Biochemist: This site on riboflavin synthase mixes acidic and basic side chains with small hydrophobic patches and exposed backbone. A binder has to replace the water around those groups with suitable partners. Our candidate is a nanobody, numbered sequentially along its chain, as is the target.

The target sequence is: MFTGIVEETGEIISFAEGAESWRLVIRAERVLSDLGIGDSLACNGCCLTVVEIQGNQLSFDLLDETVRLTSLAGLQPGDLINLERSLAANGRFGGHVVSGHVDATGEILVFEERGKNHYLKIRTPAEFRQYLIYKGSIAIDGMSLTVAEVHDDSLAVWLIPHTLEITNLRNRRAGEIVNLEFDLLAKYVERMLAAKEQ

The starting nanobody is: QVQLQESGGGLVQAGGSLRLSCAGSGRFSDLFAVAWFRQAPGKEREFVSSILLSDDDAVYRDSVKGRFTIARDNAANAVYLQMNSLKPEDTAVYYCAARKGNRRYDYWGQGTQVTVSS

Co-folded model of the target and the binder:
Amino acid sequence: MFTGIVEETGEIISFAEGAESWRLVIRAERVLSDLGIGDSLACNGCCLTVVEIQGNQLSFDLLDETVRLTSLAGLQPGDLINLERSLAANGRFGGHVVSGHVDATGEILVFEERGKNHYLKIRTPAEFRQYLIYKGSIAIDGMSLTVAEVHDDSLAVWLIPHTLEITNLRNRRAGEIVNLEFDLLAKYVERMLAAKEQ
Amino acid sequence: QVQLQESGGGLVQAGGSLRLSCAGSGRFSDLFAVAWFRQAPGKEREFVSSILLSDDDAVYRDSVKGRFTIARDNAANAVYLQMNSLKPEDTAVYYCAARKGNRRYDYWGQGTQVTVSS
Repeated sequence: MFTGIVEETGEIISFAEGAESWRLVIRAERVLSDLGIGDSLACNGCCLTVVEIQGNQLSFDLLDETVRLTSLAGLQPGDLINLERSLAANGRFGGHVVSGHVDATGEILVFEERGKNHYLKIRTPAEFRQYLIYKGSIAIDGMSLTVAEVHDDSLAVWLIPHTLEITNLRNRRAGEIVNLEFDLLAKYVERMLAAKEQ
Repeated sequence: QVQLQESGGGLVQAGGSLRLSCAGSGRFSDLFAVAWFRQAPGKEREFVSSILLSDDDAVYRDSVKGRFTIARDNAANAVYLQMNSLKPEDTAVYYCAARKGNRRYDYWGQGTQVTVSS
């Protein structure tokens, strides 16, 4: 379980399809301090299991389906990737509940500076539209963010400069693909309402 | 592989219409999405519209919604952008781009100039 509070960006070293799985290798710093083989790490909001640690490099094996269904399909060497370790039992809960199971991908439609802040608008898949709540939470590439606008085909959030500095957003542009995880609370409310209807 | 070529740009008076075409060589059906971007002089490239090839679901930049229509022509391995009620602010080089799955837009055309005079 994660909180959507990104700890650092890693850098993609390599990402290649092997015989049975994809191998992702990243460079990291902060998350290495108490991370071991078999531990979970959220990588752009996708929960991956560490299979190898070599110096400052972490390796992961990914299923074809995980790659195909997430924005991880587009990773290239030199890209930044948002990293968050699993929540410690005594850790702070700074964001919202983030499972690390990506629900869908979104396409960045607008990303631009407006005043002191940045405006980010993302295409959302039609089947997930009902999970978007004005001023509710969403995880975008593993970042817990507040939904500022809900539209039929998109959502928008506002970003302070600090968020850009510490996340992969500092290198993002319109047309790029991000991972989306909708708030677990919104999913439960929908299920409860459906159960009360005939 | 897919190669993209834009056509249909040109000079048009404000209020007029143009239809841009993006023709793909190779297997257009293997693409997940096709998009139009534009770049005016001195400005950053911006998203205009995209269409998902699985179900023709389309999205638009707010400033063009209701004026522009993106659509797919399966018979011609093409996607077109019908641009109506053109404004001087629409003047830009328009680029067609395509992606496979959740990958980046890795396939780009050379761009076509659209100039809207008042």

Structural biologist: All the structures and outcomes here are computed, and none is confirmed by experiment. In the starting model, the nanobody's CDR2 loop meets target R123, while CDR3 reaches both a helical stretch and the strand carrying target E107. Each round is compared with the best design so far, the reference.

Biochemist: Round one makes the CDR3 swaps R104K and Y105R. R104 hydrogen-bonds to target Q76 and the G74 backbone and forms a salt bridge with D79. Y105 hydrogen-bonds to target E107 and rests against it and G175. Does predicted binding rise, fall or hold?

Structural biologist: It falls sharply, and the variant cannot be placed reliably. Lysine may not reproduce arginine's spread of hydrogen bonds, and R105 could crowd positive charge near binder R99. Either swap might be responsible.

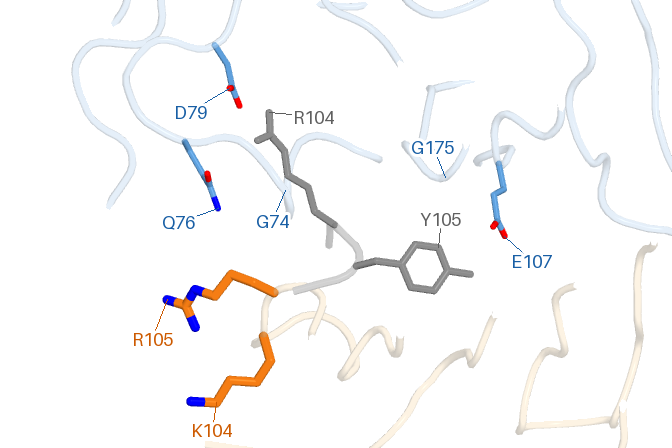
R104K and Y105R are overlaid on the reference pose near target G74, Q76, D79, E107 and G175, with old side chains gray, new ones orange and target residues blue. The close-ups each come from a single predicted structure, whose polar contacts are dashed; the text goes by what most predictions agree on, which may be fewer bonds.

Biochemist: In CDR3, R99 forms a salt bridge with target E107 and lies against I177. Would R99K hurt predicted binding?

Structural biologist: Yes, badly, with no trustworthy docking arrangement. The charge is unchanged, so I infer that arginine's reach or its flat guanidinium group matters here.

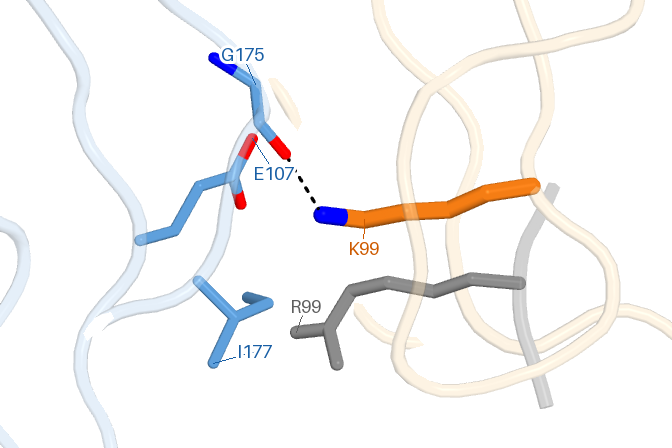
R99K is shown with target E107, G175 and I177.

Biochemist: Take Y105L, replacing the tyrosine that touches target E107 and G175. If that were the only difference, would predicted binding stay the same?

Structural biologist: Yes, roughly, so the reference stays. Leucine keeps the G175 contact but loses those to E107, and binder R99 loses its salt bridge. Meanwhile, framework F37 gains contact with target A174. The added nonpolar packing may offset the polar losses, and the tyrosine hydroxyl appears dispensable.

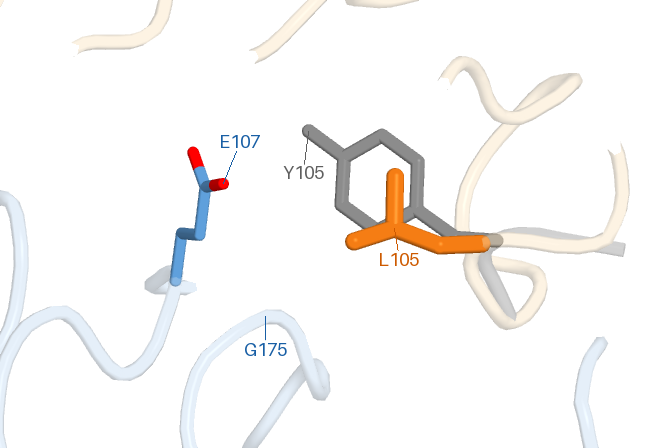
Y105L is shown with target E107 and G175.

Biochemist: Now A58V with Y105N. A58, in CDR2, only grazes target R123, and Y105 still meets E107 and G175. True or false: this variant is predicted to outperform the reference.

Structural biologist: False, it does far worse and has no dependable pose. Small, polar asparagine may cover G175 poorly compared with tyrosine or leucine, but the branched valine could also disturb CDR2.

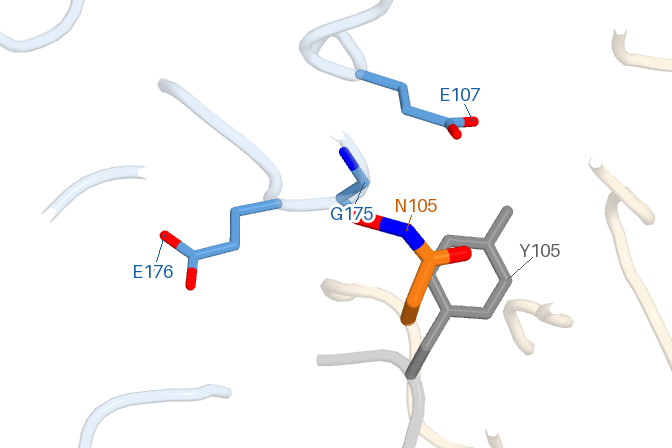
Y105N is shown with target E107, G175 and E176.

Biochemist: Round five combines L52Q, R99V and Y105I. L52, in CDR2, leans on target R123, R99 meets E107 and I177, and Y105 meets E107 and G175. Is predicted binding raised, lowered or preserved?

Structural biologist: Greatly lowered, with the placement uncertain. Losing R99 is a plausible cause, since even lysine is a poor substitute. The glutamine and isoleucine cannot be judged separately.

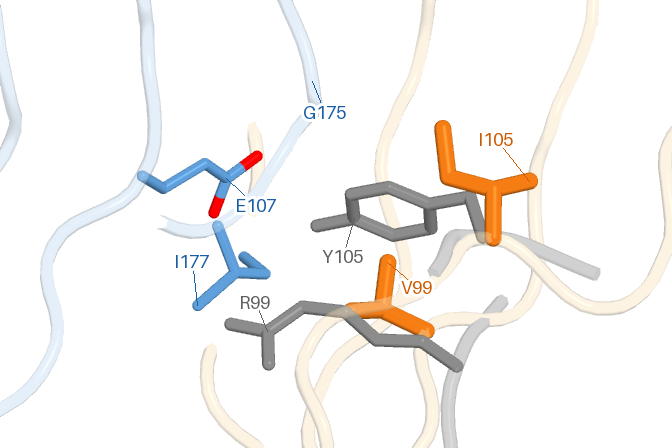
R99V and Y105I are overlaid on the reference pose near target E107, G175 and I177.

Biochemist: What about L52I alone, changing the leucine against target R123? Would predicted binding suffer?

Structural biologist: No, it improves, and this becomes the reference. Isoleucine touches the same R123, so the contacts don't explain the gain. Branching closer to the backbone might steady this part of CDR2 or fit the arginine more snugly.

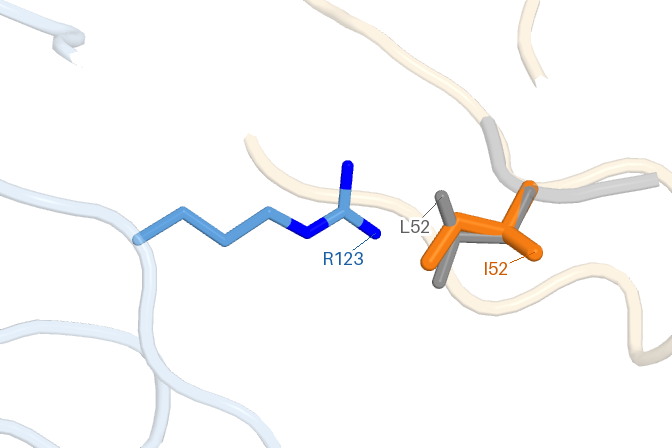
L52I is shown with target R123.

Biochemist: Next are R104S and Y105W. In this reference, R104 bonds to target Q76 and D79 but also sits near the positively charged R172. Y105 still contacts E107 and G175. Would predicted binding remain the same?

Structural biologist: No, it drops steeply, and no clear pose emerges. Serine would ease any repulsion from R172 but could hardly bridge to D79, while tryptophan may be too bulky beside G175. Their effects are confounded.

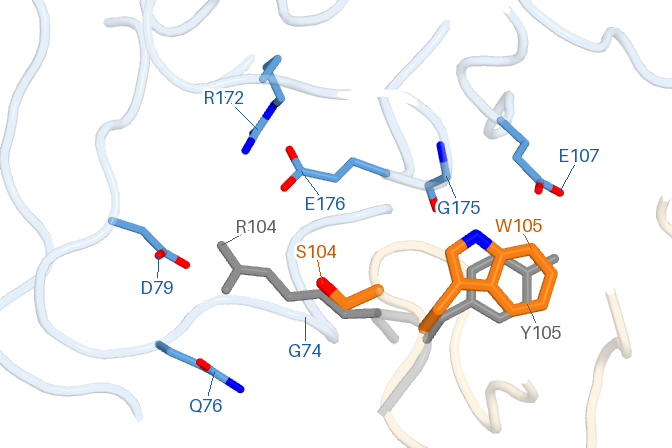
R104S and Y105W are overlaid on the reference pose near target G74, Q76, D79, E107, R172, G175 and E176.

Biochemist: A35, in CDR1, has no consistent contact with the target. True or false: A35V is predicted to beat the reference.

Structural biologist: False, it trails far behind, without a reliable placement. No lost contact at position 35 accounts for that. Perhaps the extra bulk is hard to accommodate among its present neighbours.

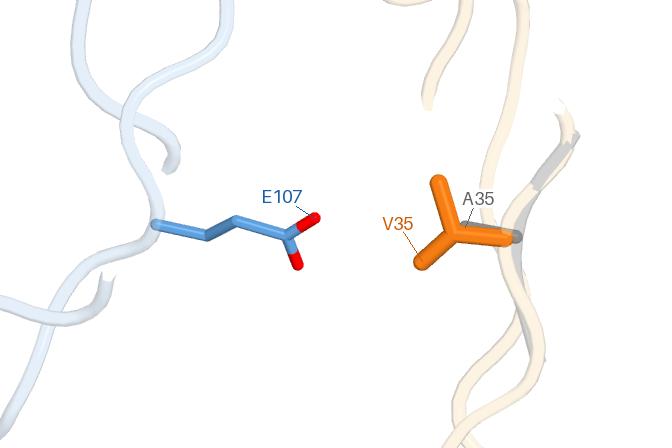
A35V is overlaid on the reference pose near target E107.

Biochemist: Round nine pairs S50G with R103I. S50, in CDR2, hydrogen-bonds to target R123, and R103, in CDR3, lies against A73 in a helix. Which way does predicted binding go?

Structural biologist: Far down, and the docking is unresolved. Glycine removes a hydroxyl, while isoleucine replaces a long, flexible, charged side chain with a short, branched one. This pair alone cannot tell us which matters.

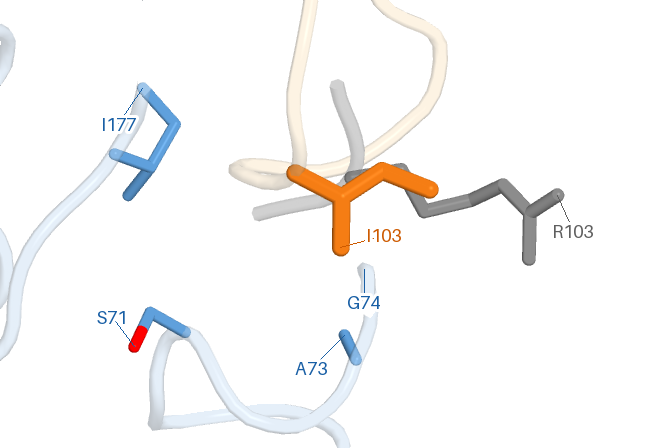
R103I is overlaid on the reference pose near target S71, A73, G74 and I177.

Biochemist: Then consider S50G by itself, at the serine bonded to target R123. Would predicted binding suffer?

Structural biologist: Yes, severely, again with no credible pose. The hydroxyl probably helps position R123, and glycine may also loosen the binder's backbone. This swap is enough to account for the previous result, leaving R103I undecided.

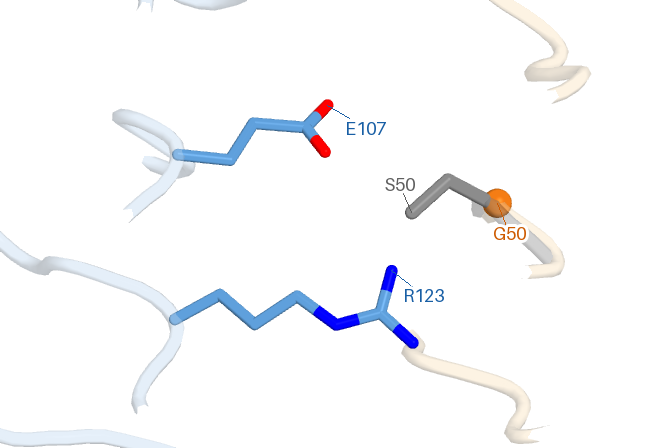
S50G is overlaid on the reference pose near target E107 and R123.

Biochemist: Now L31D and A33S, both in CDR1, where neither residue steadily touches the target. Would predicted binding be unchanged?

Structural biologist: No, it increases, and both swaps join L52I in the reference. Neither new residue makes a lasting target contact, but binder R104 regains its hydrogen bond to the target G74 backbone. A more polar CDR1 may influence how CDR3 sits, though neither swap can take individual credit.

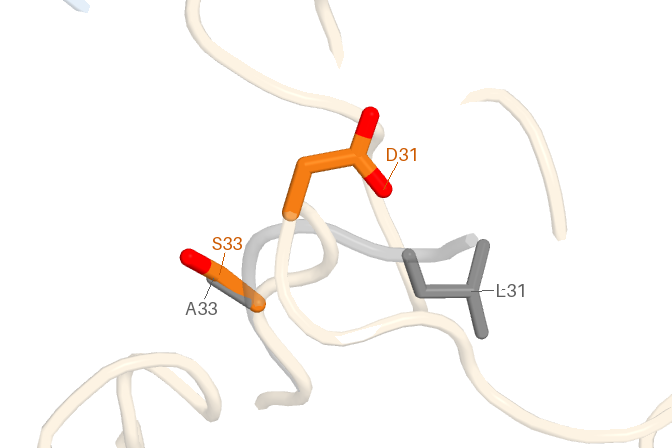
L31D and A33S are shown with the previous binder overlaid on the new pose, and no target residue is close enough to be drawn.

Biochemist: Round twelve has A58W and R103W. A58 brushes target R123, and R103 rests on A73. True or false: the variant comes out ahead in predicted binding.

Structural biologist: False, it falls far short and cannot be docked convincingly. Either large indole ring could be awkward to fit. Positions 58 and 103 change only alongside other swaps, so their individual preferences remain uncertain.

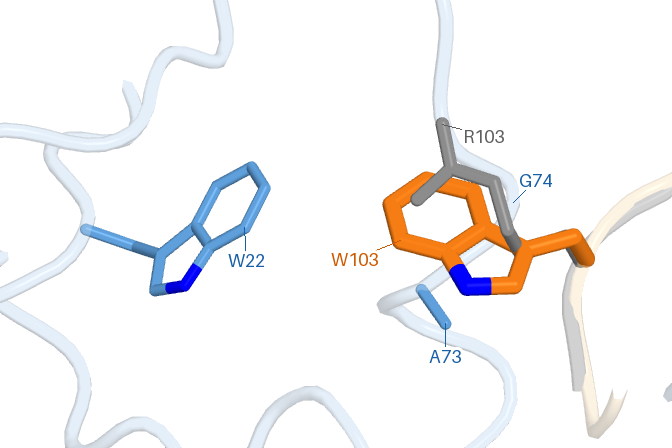
R103W is shown with target W22, A73 and G74.

Biochemist: Now A35V, S54V and Y105L together. Neither A35 nor CDR2's S54 has a steady target contact, while Y105 meets E107 and G175. Does this raise, lower or preserve predicted binding?

Structural biologist: It raises it, and all three enter the reference. V35 lightly touches target E107, V54 makes no regular contact, and L105 rests on G175. Binder F37 gains target A174, R99 gains a hydrogen bond to the G175 backbone, and R104 settles against G74, although V59 loses L109.

On earlier references, A35V alone is strongly unfavorable and Y105L is neutral. The smaller leucine may make room for the valine, but S54V or the CDR1 swaps already in place could also contribute. A swap's effect evidently can depend on its surroundings.

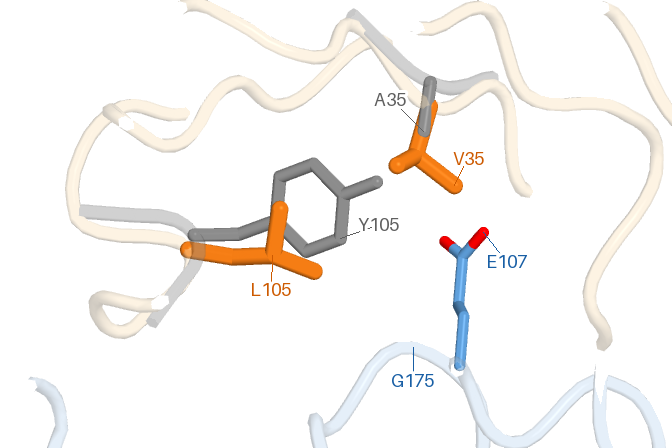
A35V and Y105L are shown with target E107 and G175.

Biochemist: Next, S50T and D57M in CDR2. S50 now hydrogen-bonds to target E107 as well as R123. D57 holds R123 through a salt bridge and a backbone hydrogen bond. Would predicted binding suffer?

Structural biologist: Yes, heavily, and the pose becomes uncertain. Methionine cannot balance the charge of R123. Threonine retains a hydroxyl, but its methyl group could crowd this polar junction. Either or both may be at fault.

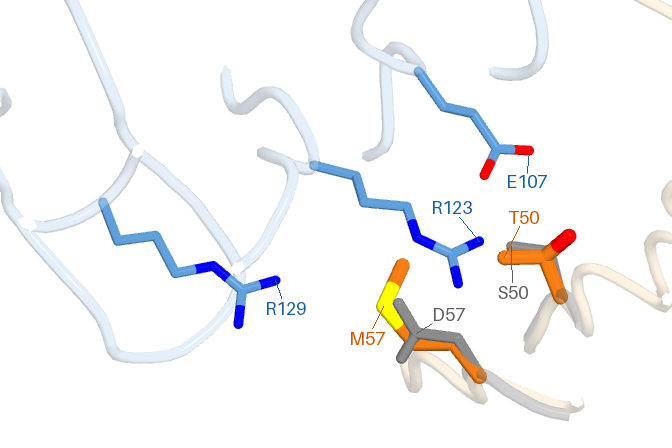
S50T and D57M are overlaid on the reference pose near target E107, R123 and R129.

Biochemist: Consider R99D with R104K. R99 contacts target E107, I177 and the G175 backbone, while R104 contacts G74, Q76 and D79. Would predicted binding stay level?

Structural biologist: No, it decreases greatly, with no secure placement. Aspartate would put negative charge near E107, probably repelling it. R104K again appears in a much poorer variant, but its own effect is not isolated.

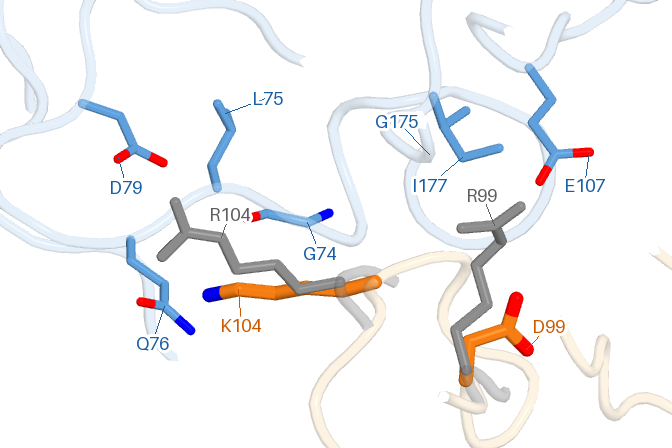
R99D and R104K are overlaid on the reference pose near target G74, L75, Q76, D79, E107, G175 and I177.

Biochemist: Which design is best overall?

Structural biologist: The one from round thirteen, carrying L31D, A33S, A35V, L52I, S54V and Y105L. It is predicted to bind far better than the start, with a confidently modelled interface.

Its sequence is: QVQLQESGGGLVQAGGSLRLSCAGSGRFSDDFSVVWFRQAPGKEREFVSSIILVDDDAVYRDSVKGRFTIARDNAANAVYLQMNSLKPEDTAVYYCAARKGNRRLDYWGQGTQVTVSS

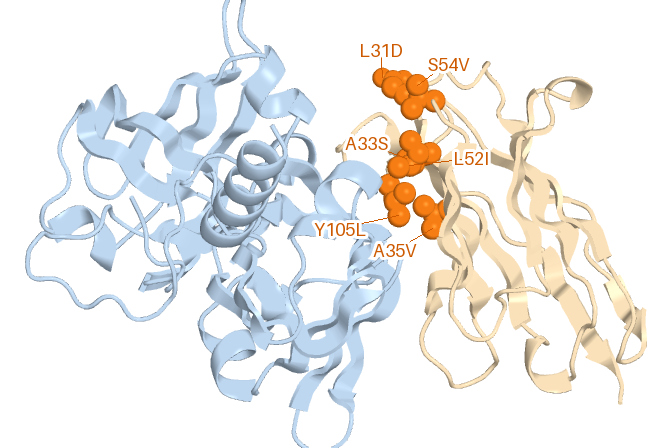
The final complex shows the target in pale blue and the binder in pale orange, with side chains that differ from the start as orange spheres.

Biochemist: So what does this target want from a binder?

Structural biologist: The predictions favor arginine at binder position 99, reaching target E107, G175 and I177, and serine at 50, bonding to E107 and R123. Single swaps support both. Around target R123, they favor isoleucine over leucine at 52 and, less conclusively, an acid at 57. Arginine at 104, facing target Q76 and D79, also looks worth keeping, though that evidence comes from combined swaps.

Near target A174 and G175, the preferred arrangement is nonpolar, with F37 and L105, accompanied by V35 and the more polar D31 and S33. Other modelled contacts are untested by swaps: binder N102 with target R68 and T105, F47 with L109, V59 with R123 and D153, and the framework salt bridges from D62 to K121 and K65 to D153.

The predictions argue against replacing R99, even with lysine, stripping the hydroxyl from S50, or introducing V35 on its own. More tentatively, they disfavor charged, small polar or very bulky residues at 105, and added bulk at 58.